User: The target is a winged helix-turn-helix transcriptional regulator from Eubacteriales.

Target sequence: MTQKNDFYDENAELLKALSNPTRLKIICLLSENKCNVVSIETSLGIKQSNISRQLFVLKSAGIVKGEREGNEIFYEIINEKVIRLVNCLEN

Starting nanobody, numbered sequentially: QVQLQESGGGLVQAGGSLRLSCAASGNTISNLLVGWYRQAPGKEREFVAGIGSTITEYADSVKGRFTISRDNAKNTVYLQMNSLKPEDTAVYYCAADDQEIAYFYWGQGTQVTVSS

Predicted complex (target, then binder):
């Protein structure tokens, strides 16, 4: 059995997770520094519940990870393809 | 178009349990990213738990006490809430994200009240 279709299916899911302006803004922010939800809210002017929703989508797609640091959770990009993609979109 | 109907809320004493249900129509629940959110009086709506095809997520405040699950045959997502605390008192909302059409749906909410 070949694994070729896994490649296309996985990357199609990755691209679907990125095809949203708010998620792209979050990804661009995280490409510079890991951030907690409060700093994402402050930077983007978007309610924390919406940011948490978008982070769940990004986590579900394997793009970001949250790690507890003290009393806060910080998010960072863990998919290197996404980092390269954002760099490409930004020139 | 997806419609979400929450049920299972109510009044319960601290330490008790409740199971919330979110029944979906208009799409298969397994195609959706489904989450539970809650809003306490005077507070912003916050994420509680989420379930996708391969991942479950919980807010730190509910880890170990709440379990999200899915029954595809009933097209329903559940939130089992154990060891309830007065701080869990809120309106609980089911929400679904359909990534195929880039659309997001809220349910109308169900009240959970935990008395001390």

All structures and binding effects here come from computation, not measurement.

For the first step, is the nanobody replacement Leu33→Gly predicted to be enhancing, neutral or detrimental for affinity?

Advisor: Detrimental, by prediction. Leu33, in CDR1, rests against the target's Val57 and Ser60. With glycine the complex cannot be modelled reliably, plausibly because a hydrophobic contact disappears. The starting nanobody remains the parent sequence, the best so far, on which each step builds.

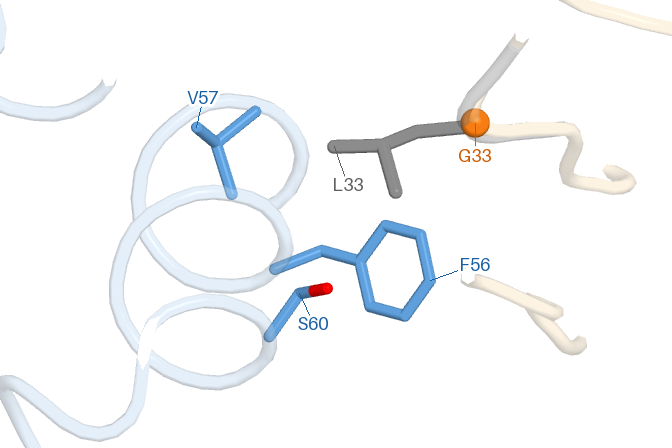
Leu33→Gly overlaid on the parent's pose, with the old side chain gray, the new residue orange and target Phe56, Val57 and Ser60 blue. Only one of the repeated predictions is pictured each time, with dashes for its possible hydrogen bonds; the text follows the consensus of the predictions, so the two can differ.

User: Is Gly50→Phe likely to reinforce the interaction?

Advisor: No, it is predicted to undermine it. Gly50, in CDR2, only grazes the target's Phe56. Two aromatic rings can pair well, but this variant finds no dependable binding position, so there may be no room for another ring.

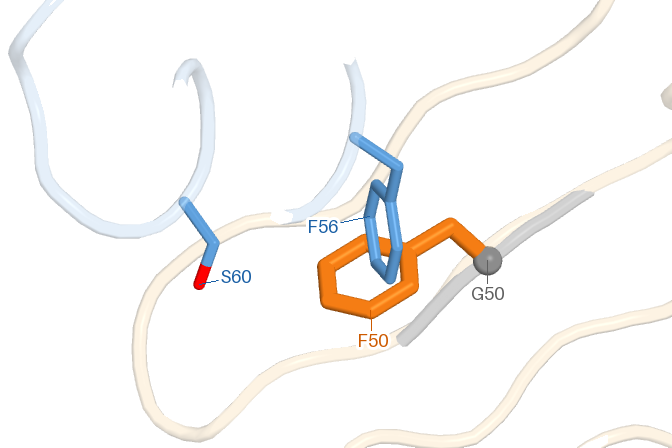
Gly50→Phe overlaid on the parent's pose, with target Phe56 and Ser60.

User: Tell me whether Asp97→Ser tends to improve or spoil predicted binding.

Advisor: It tends to spoil it. Asp97, in CDR3, lightly touches the target's Arg53 and Val57, and the serine variant's placement is uncertain. A negative charge near that arginine may matter even without close contact.

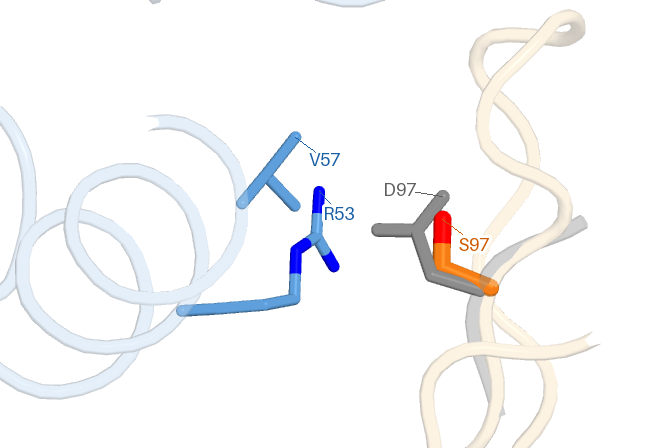
Asp97→Ser overlaid on the parent's pose, with target Arg53 and Val57.

User: How would you classify the predicted effect of Leu33→Phe?

Advisor: Detrimental. Leucine's fit against the target's Val57 and Ser60 gives way to an unreliable model. Since both glycine and phenylalanine do worse, this spot seems to suit a medium-sized aliphatic side chain.

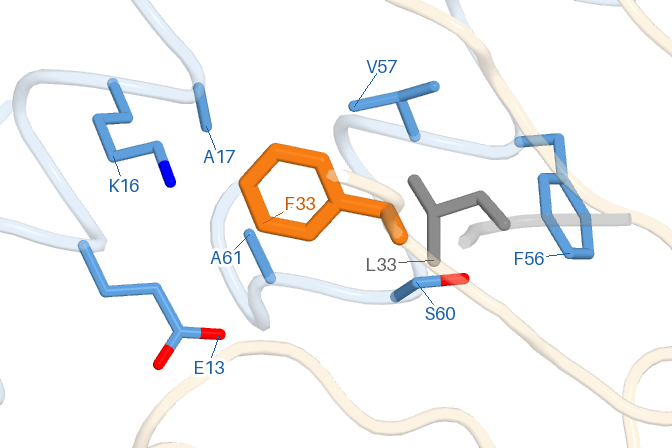
Leu33→Phe, with target residues including Phe56, Val57 and Ser60.

User: Are Gly50→Asp, Ile51→Val and Glu100→Asp together likely to reinforce the interaction?

Advisor: No, they likely undermine it, according to the prediction. In the parent sequence, CDR2's Gly50 and Ile51 brush the target's Phe56, while CDR3's Glu100 forms a salt bridge with target Lys16 and lies near the like-charged Glu13. The variant has no trustworthy arrangement, and the loss cannot be assigned to any one replacement.

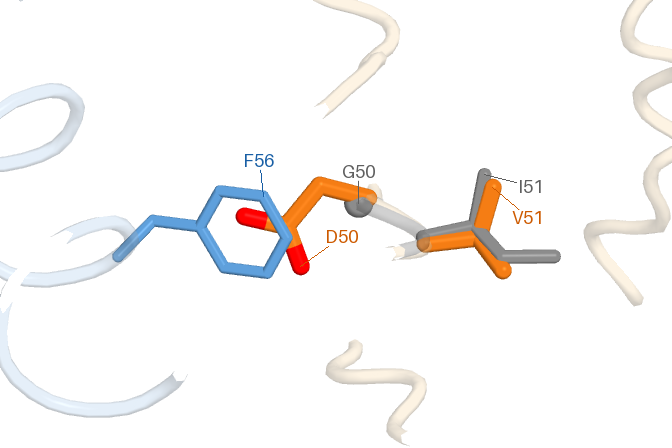
Gly50→Asp and Ile51→Val overlaid on the parent's pose, with target Phe56.

User: Does Gly50→Glu alone tend to improve or spoil modelled binding?

Advisor: It tends to spoil it. Glycine's slight contact with the target's Phe56 is replaced by no well-defined fit. Aromatic and acidic side chains both fare worse here, which suggests that space is the problem.

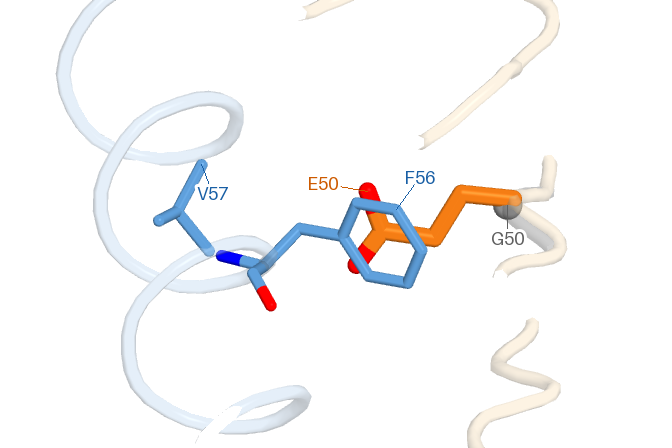
Gly50→Glu overlaid on the parent's pose, with target Phe56 and Val57.

User: Classify Gly52→Lys: enhancing, neutral or detrimental?

Advisor: Detrimental to predicted affinity. The nanobody's Gly52, also in CDR2, skims the target's Phe56, and with lysine the docking becomes uncertain. A side chain could crowd the interface or disturb a backbone shape that glycine permits.

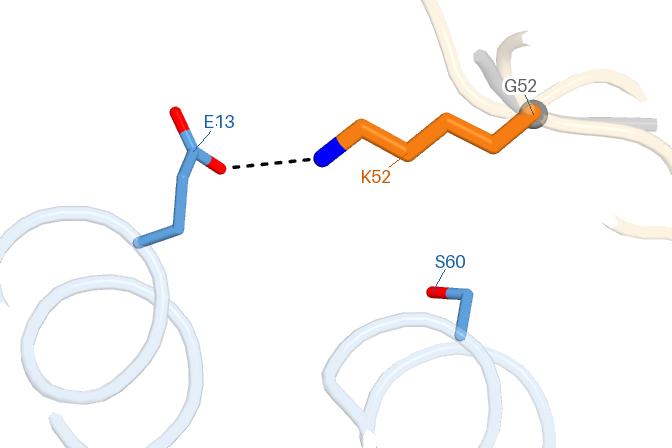
Gly52→Lys, with target Glu13 and Ser60.

User: Is the interaction likely to be reinforced by Glu57→Trp?

Advisor: No, it is expected to weaken. The nanobody's Glu57, in CDR2, lies against the target's Phe56 and Lys59 and forms a salt bridge with the lysine. Tryptophan yields no credible complex, perhaps because it adds bulk and cannot supply that charge pairing.

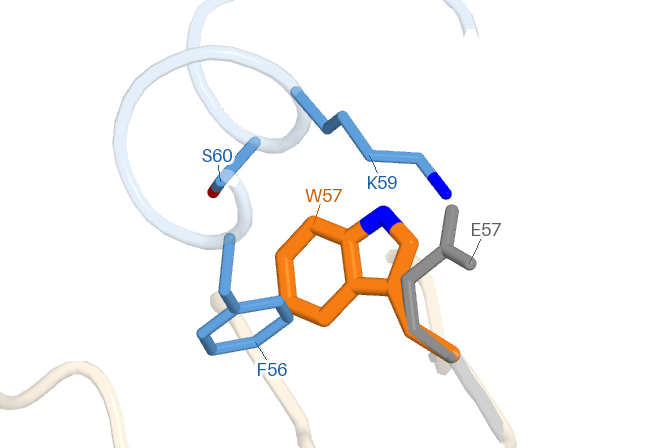
Glu57→Trp overlaid on the parent's pose, with target Phe56, Lys59 and Ser60.

User: Does Gln99→Val tend to improve or spoil predicted binding?

Advisor: It tends to improve it. Gln99, in CDR3, hydrogen-bonds to the target's Arg23, whereas valine nestles against target Lys16 and Val57. The nanobody's Asp97 also settles against target Arg53, and its Glu100 against Lys16, though its Asp60 loses close packing with target Arg68. A compact nonpolar group seems to seat the loop better than the hydrogen bond does. This variant becomes the parent sequence.

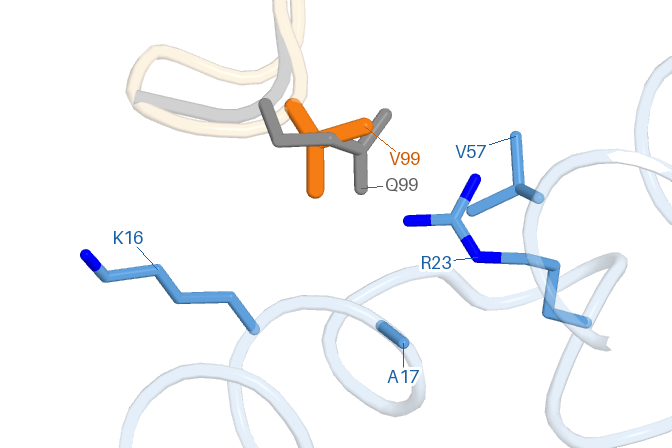
Gln99→Val, with target Lys16, Ala17, Arg23 and Val57.

User: How would you classify Phe104→Glu?

Advisor: Detrimental, as computed. Phe104, in CDR3, leans on the target's Arg53. Glutamate keeps that contact and adds a salt bridge, but the nanobody's Val99 loses its hold on target Val57. In this loop, the charge pair apparently does not repay what is lost, so the parent sequence stands.

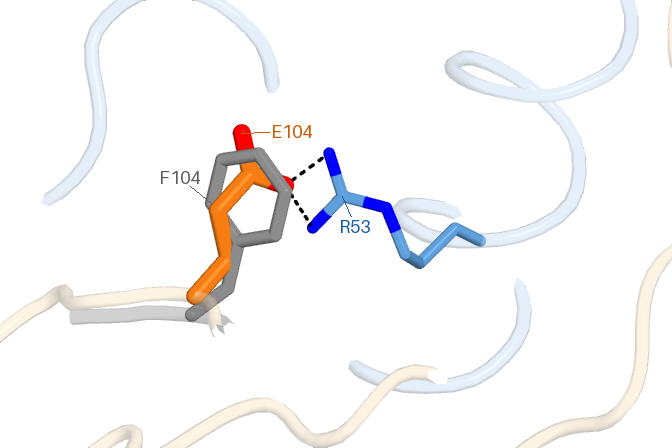
Phe104→Glu, with target Arg53.

User: Is Gly52→Asn likely to reinforce the interaction?

Advisor: No, it is predicted to undermine it severely. Where glycine just reaches the target's Phe56, asparagine leaves the binding position unresolved. Even a modest, uncharged side chain does badly, so lysine's charge is probably not the main issue.

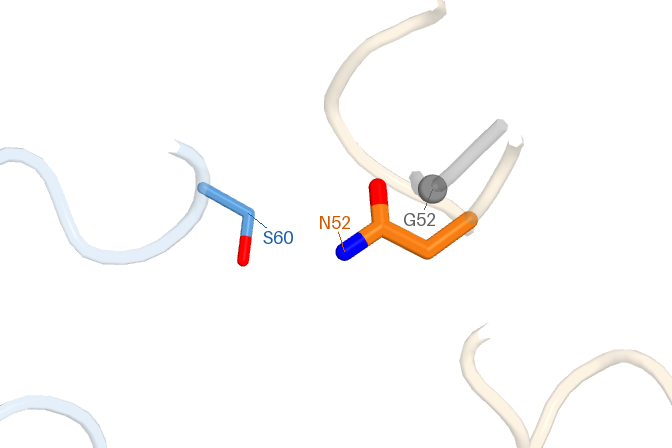
Gly52→Asn, with target Ser60.

User: Do Gly50→Lys, Gly52→Val and Phe104→Gly together tend to improve or spoil modelled binding?

Advisor: They spoil it badly. Both glycines beside the target's Phe56 acquire side chains, the ring against target Arg53 is removed, and no reliable complex emerges. This agrees with the earlier glycine replacements, but the individual effects cannot be separated.

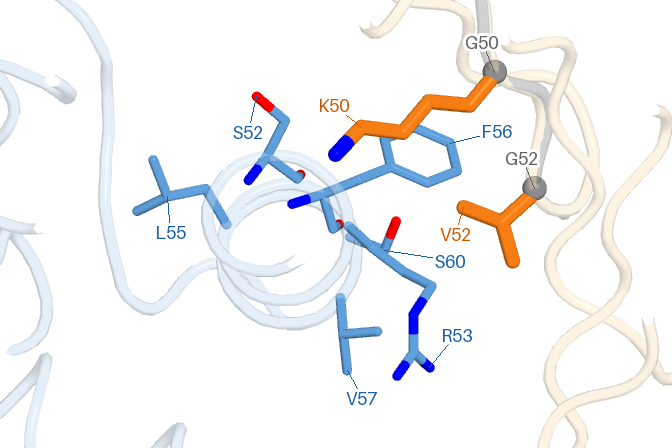
Gly50→Lys and Gly52→Val overlaid on the parent's pose, with target residues including Arg53, Phe56 and Val57.

User: Is Tyr103→Ala enhancing, neutral or detrimental?

Advisor: Enhancing, by prediction. Neither tyrosine nor alanine at this CDR3 position makes lasting contact with the target, so the contacts do not explain the gain. An effect on loop shape is possible. Ala103 joins Val99 in the parent sequence.

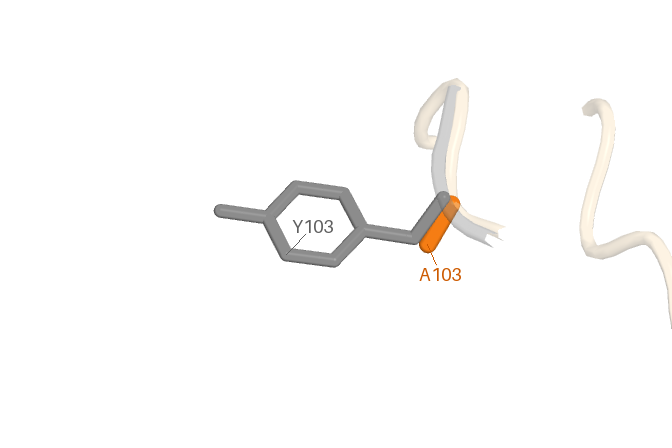
Tyr103→Ala, with no target residue near enough to draw.

User: Are Leu32→Phe, Glu57→Asp and Phe104→Glu together likely to reinforce the interaction?

Advisor: No, predicted binding falls sharply. CDR1 position 32 has no stable target contact with either residue. The nanobody's Asp57 keeps the contact with target Phe56 and the salt bridge to Lys59, but no longer lies along the lysine. Glu104 stays against target Arg53 and adds a salt bridge, and framework Trp106 now meets that arginine too. These contacts do not explain so large a drop, and none of the replacements is kept.

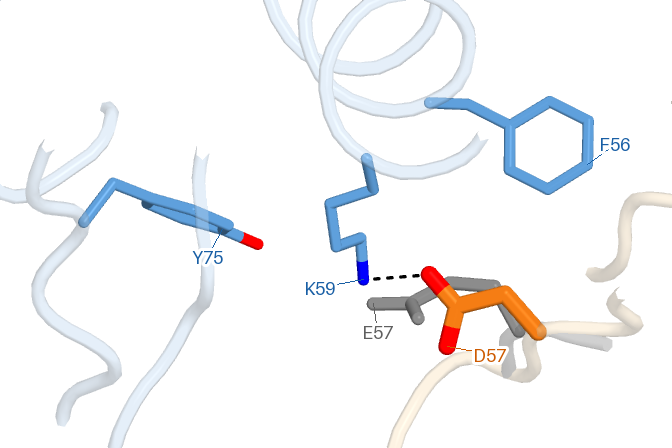
Glu57→Asp, with target Phe56, Lys59 and Tyr75.

User: Do Glu57→Asp, Ala102→Gly and Phe104→Glu together tend to improve or spoil predicted binding?

Advisor: They tend to improve it, and all enter the parent sequence. The nanobody's Asp57 again touches target Phe56 and pairs with Lys59, without glutamate's packing along the lysine. CDR3 position 102 has no steady target contact before or after. Glu104 takes over phenylalanine's place against target Arg53 and hydrogen-bonds to target Gln54.

The backbones of the nanobody's Ala96 and Tyr105 gain hydrogen bonds to Arg53, its Arg45 gains contact with target Ser49, and its Lys63 no longer sits near the like-charged target Arg68. Glycine may let CDR3 fit around Arg53 differently, but this step also lacks the previous one's Phe32, and no replacement can take sole credit.

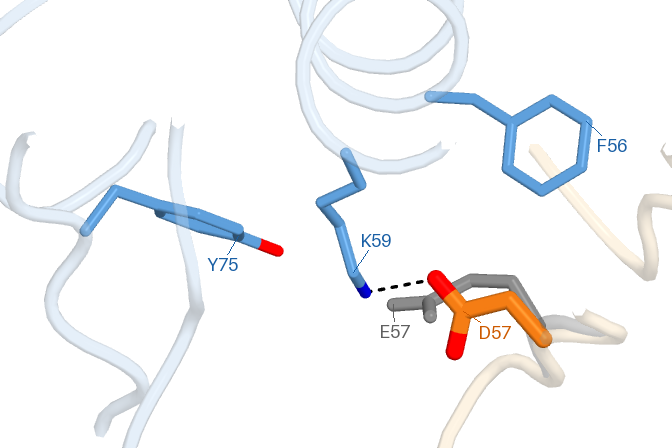
Glu57→Asp, with target Phe56, Lys59 and Tyr75.

User: Classify the predicted effect of Val99→Ala.

Advisor: Strongly detrimental. Valine presses against the target's Lys16, which alanine hardly reaches, and the nanobody's Tyr105 loses its backbone hydrogen bond to target Arg53. With glutamine also inferior, this position seems to need a compact nonpolar group large enough to meet the lysine's hydrocarbon stem.

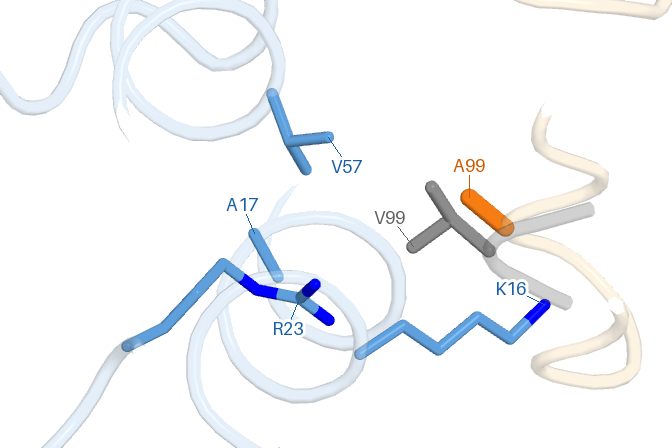
Val99→Ala, with target Lys16, Ala17, Arg23 and Val57.

User: Is Asp97→Ser likely to reinforce the interaction in the current parent sequence?

Advisor: No, it is predicted to undermine it greatly. Asp97 now sits snugly against the target's Arg53 and Val57 and forms a salt bridge with the arginine, while serine only grazes them. The nanobody's Ala96 and Tyr105 lose their backbone hydrogen bonds to Arg53, although its Glu104 picks up a salt bridge there. Aspartate seems to hold the arginine where the loop's backbone can reach it.

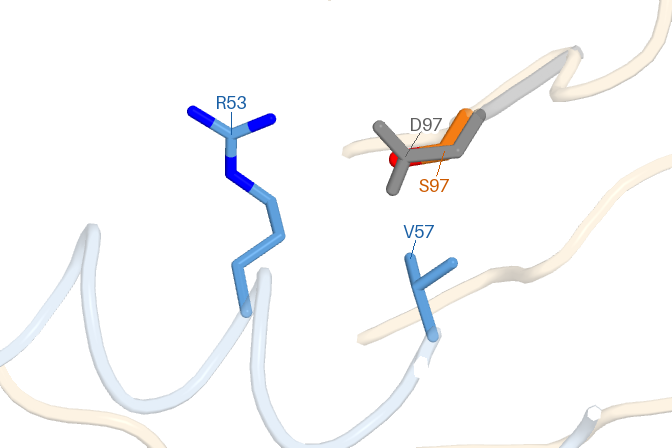
Asp97→Ser, with target Arg53 and Val57.

User: Does Asp57→Glu tend to improve or spoil predicted binding?

Advisor: It seems to do neither, so Asp57 stays. Both acids touch the target's Phe56 and form a salt bridge with Lys59, and glutamate's extra contact along the lysine brings no clear benefit. Charge appears to matter more than length, and the earlier combined gain probably comes from Gly102, Glu104 or their cooperation.

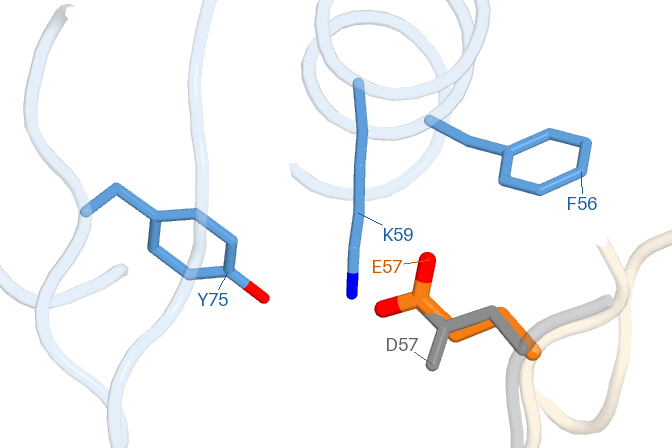
Asp57→Glu, with target Phe56, Lys59 and Tyr75.

User: Which design is best overall, and what does this target want from a binder?

Advisor: The best carries Glu57→Asp, Gln99→Val, Ala102→Gly, Tyr103→Ala and Phe104→Glu. It is predicted to bind far better than the starting nanobody, with moderate confidence in the modelled interface.

Final sequence: QVQLQESGGGLVQAGGSLRLSCAASGNTISNLLVGWYRQAPGKEREFVAGIGSTITDYADSVKGRFTISRDNAKNTVYLQMNSLKPEDTAVYYCAADDVEIGAEYWGQGTQVTVSS

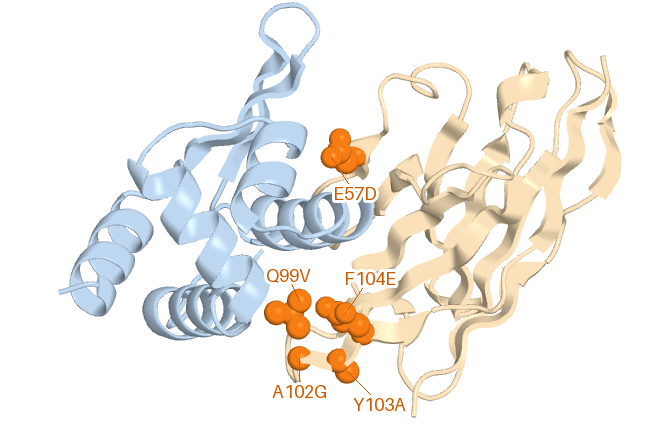
The final complex, with the target pale blue, the nanobody pale orange and side chains that differ from the start as orange spheres.

The predictions favor a binder built around the target helix bearing Arg53, Phe56, Val57, Lys59 and Ser60. Arg53 is the hub, held by the nanobody's Asp97, the backbones of Ala96 and Tyr105, and the side chains of Tyr37, Glu104 and Trp106. The nanobody's Leu33 and Ile55 cover the patch around target Phe56 and Ser60, and its Val99 meets target Lys16.

The favored side chains on the nanobody are aspartate at 97, either acid at 57, leucine at 33, valine at 99 and glycine at 50 and 52. Its Asp60 and Glu100 also pair with target Arg68 and Lys16, though neither is tested alone. Alanine is preferred to tyrosine at 103, while glutamate at 104 appears in an improved design only alongside Gly102.

The predictions argue against adding side chains at nanobody positions 50 and 52, making 33 much smaller or larger, shrinking 99, or giving up the acids at 57 and 97. They also caution that an extra salt bridge to the target's Arg53 does not by itself make a better design.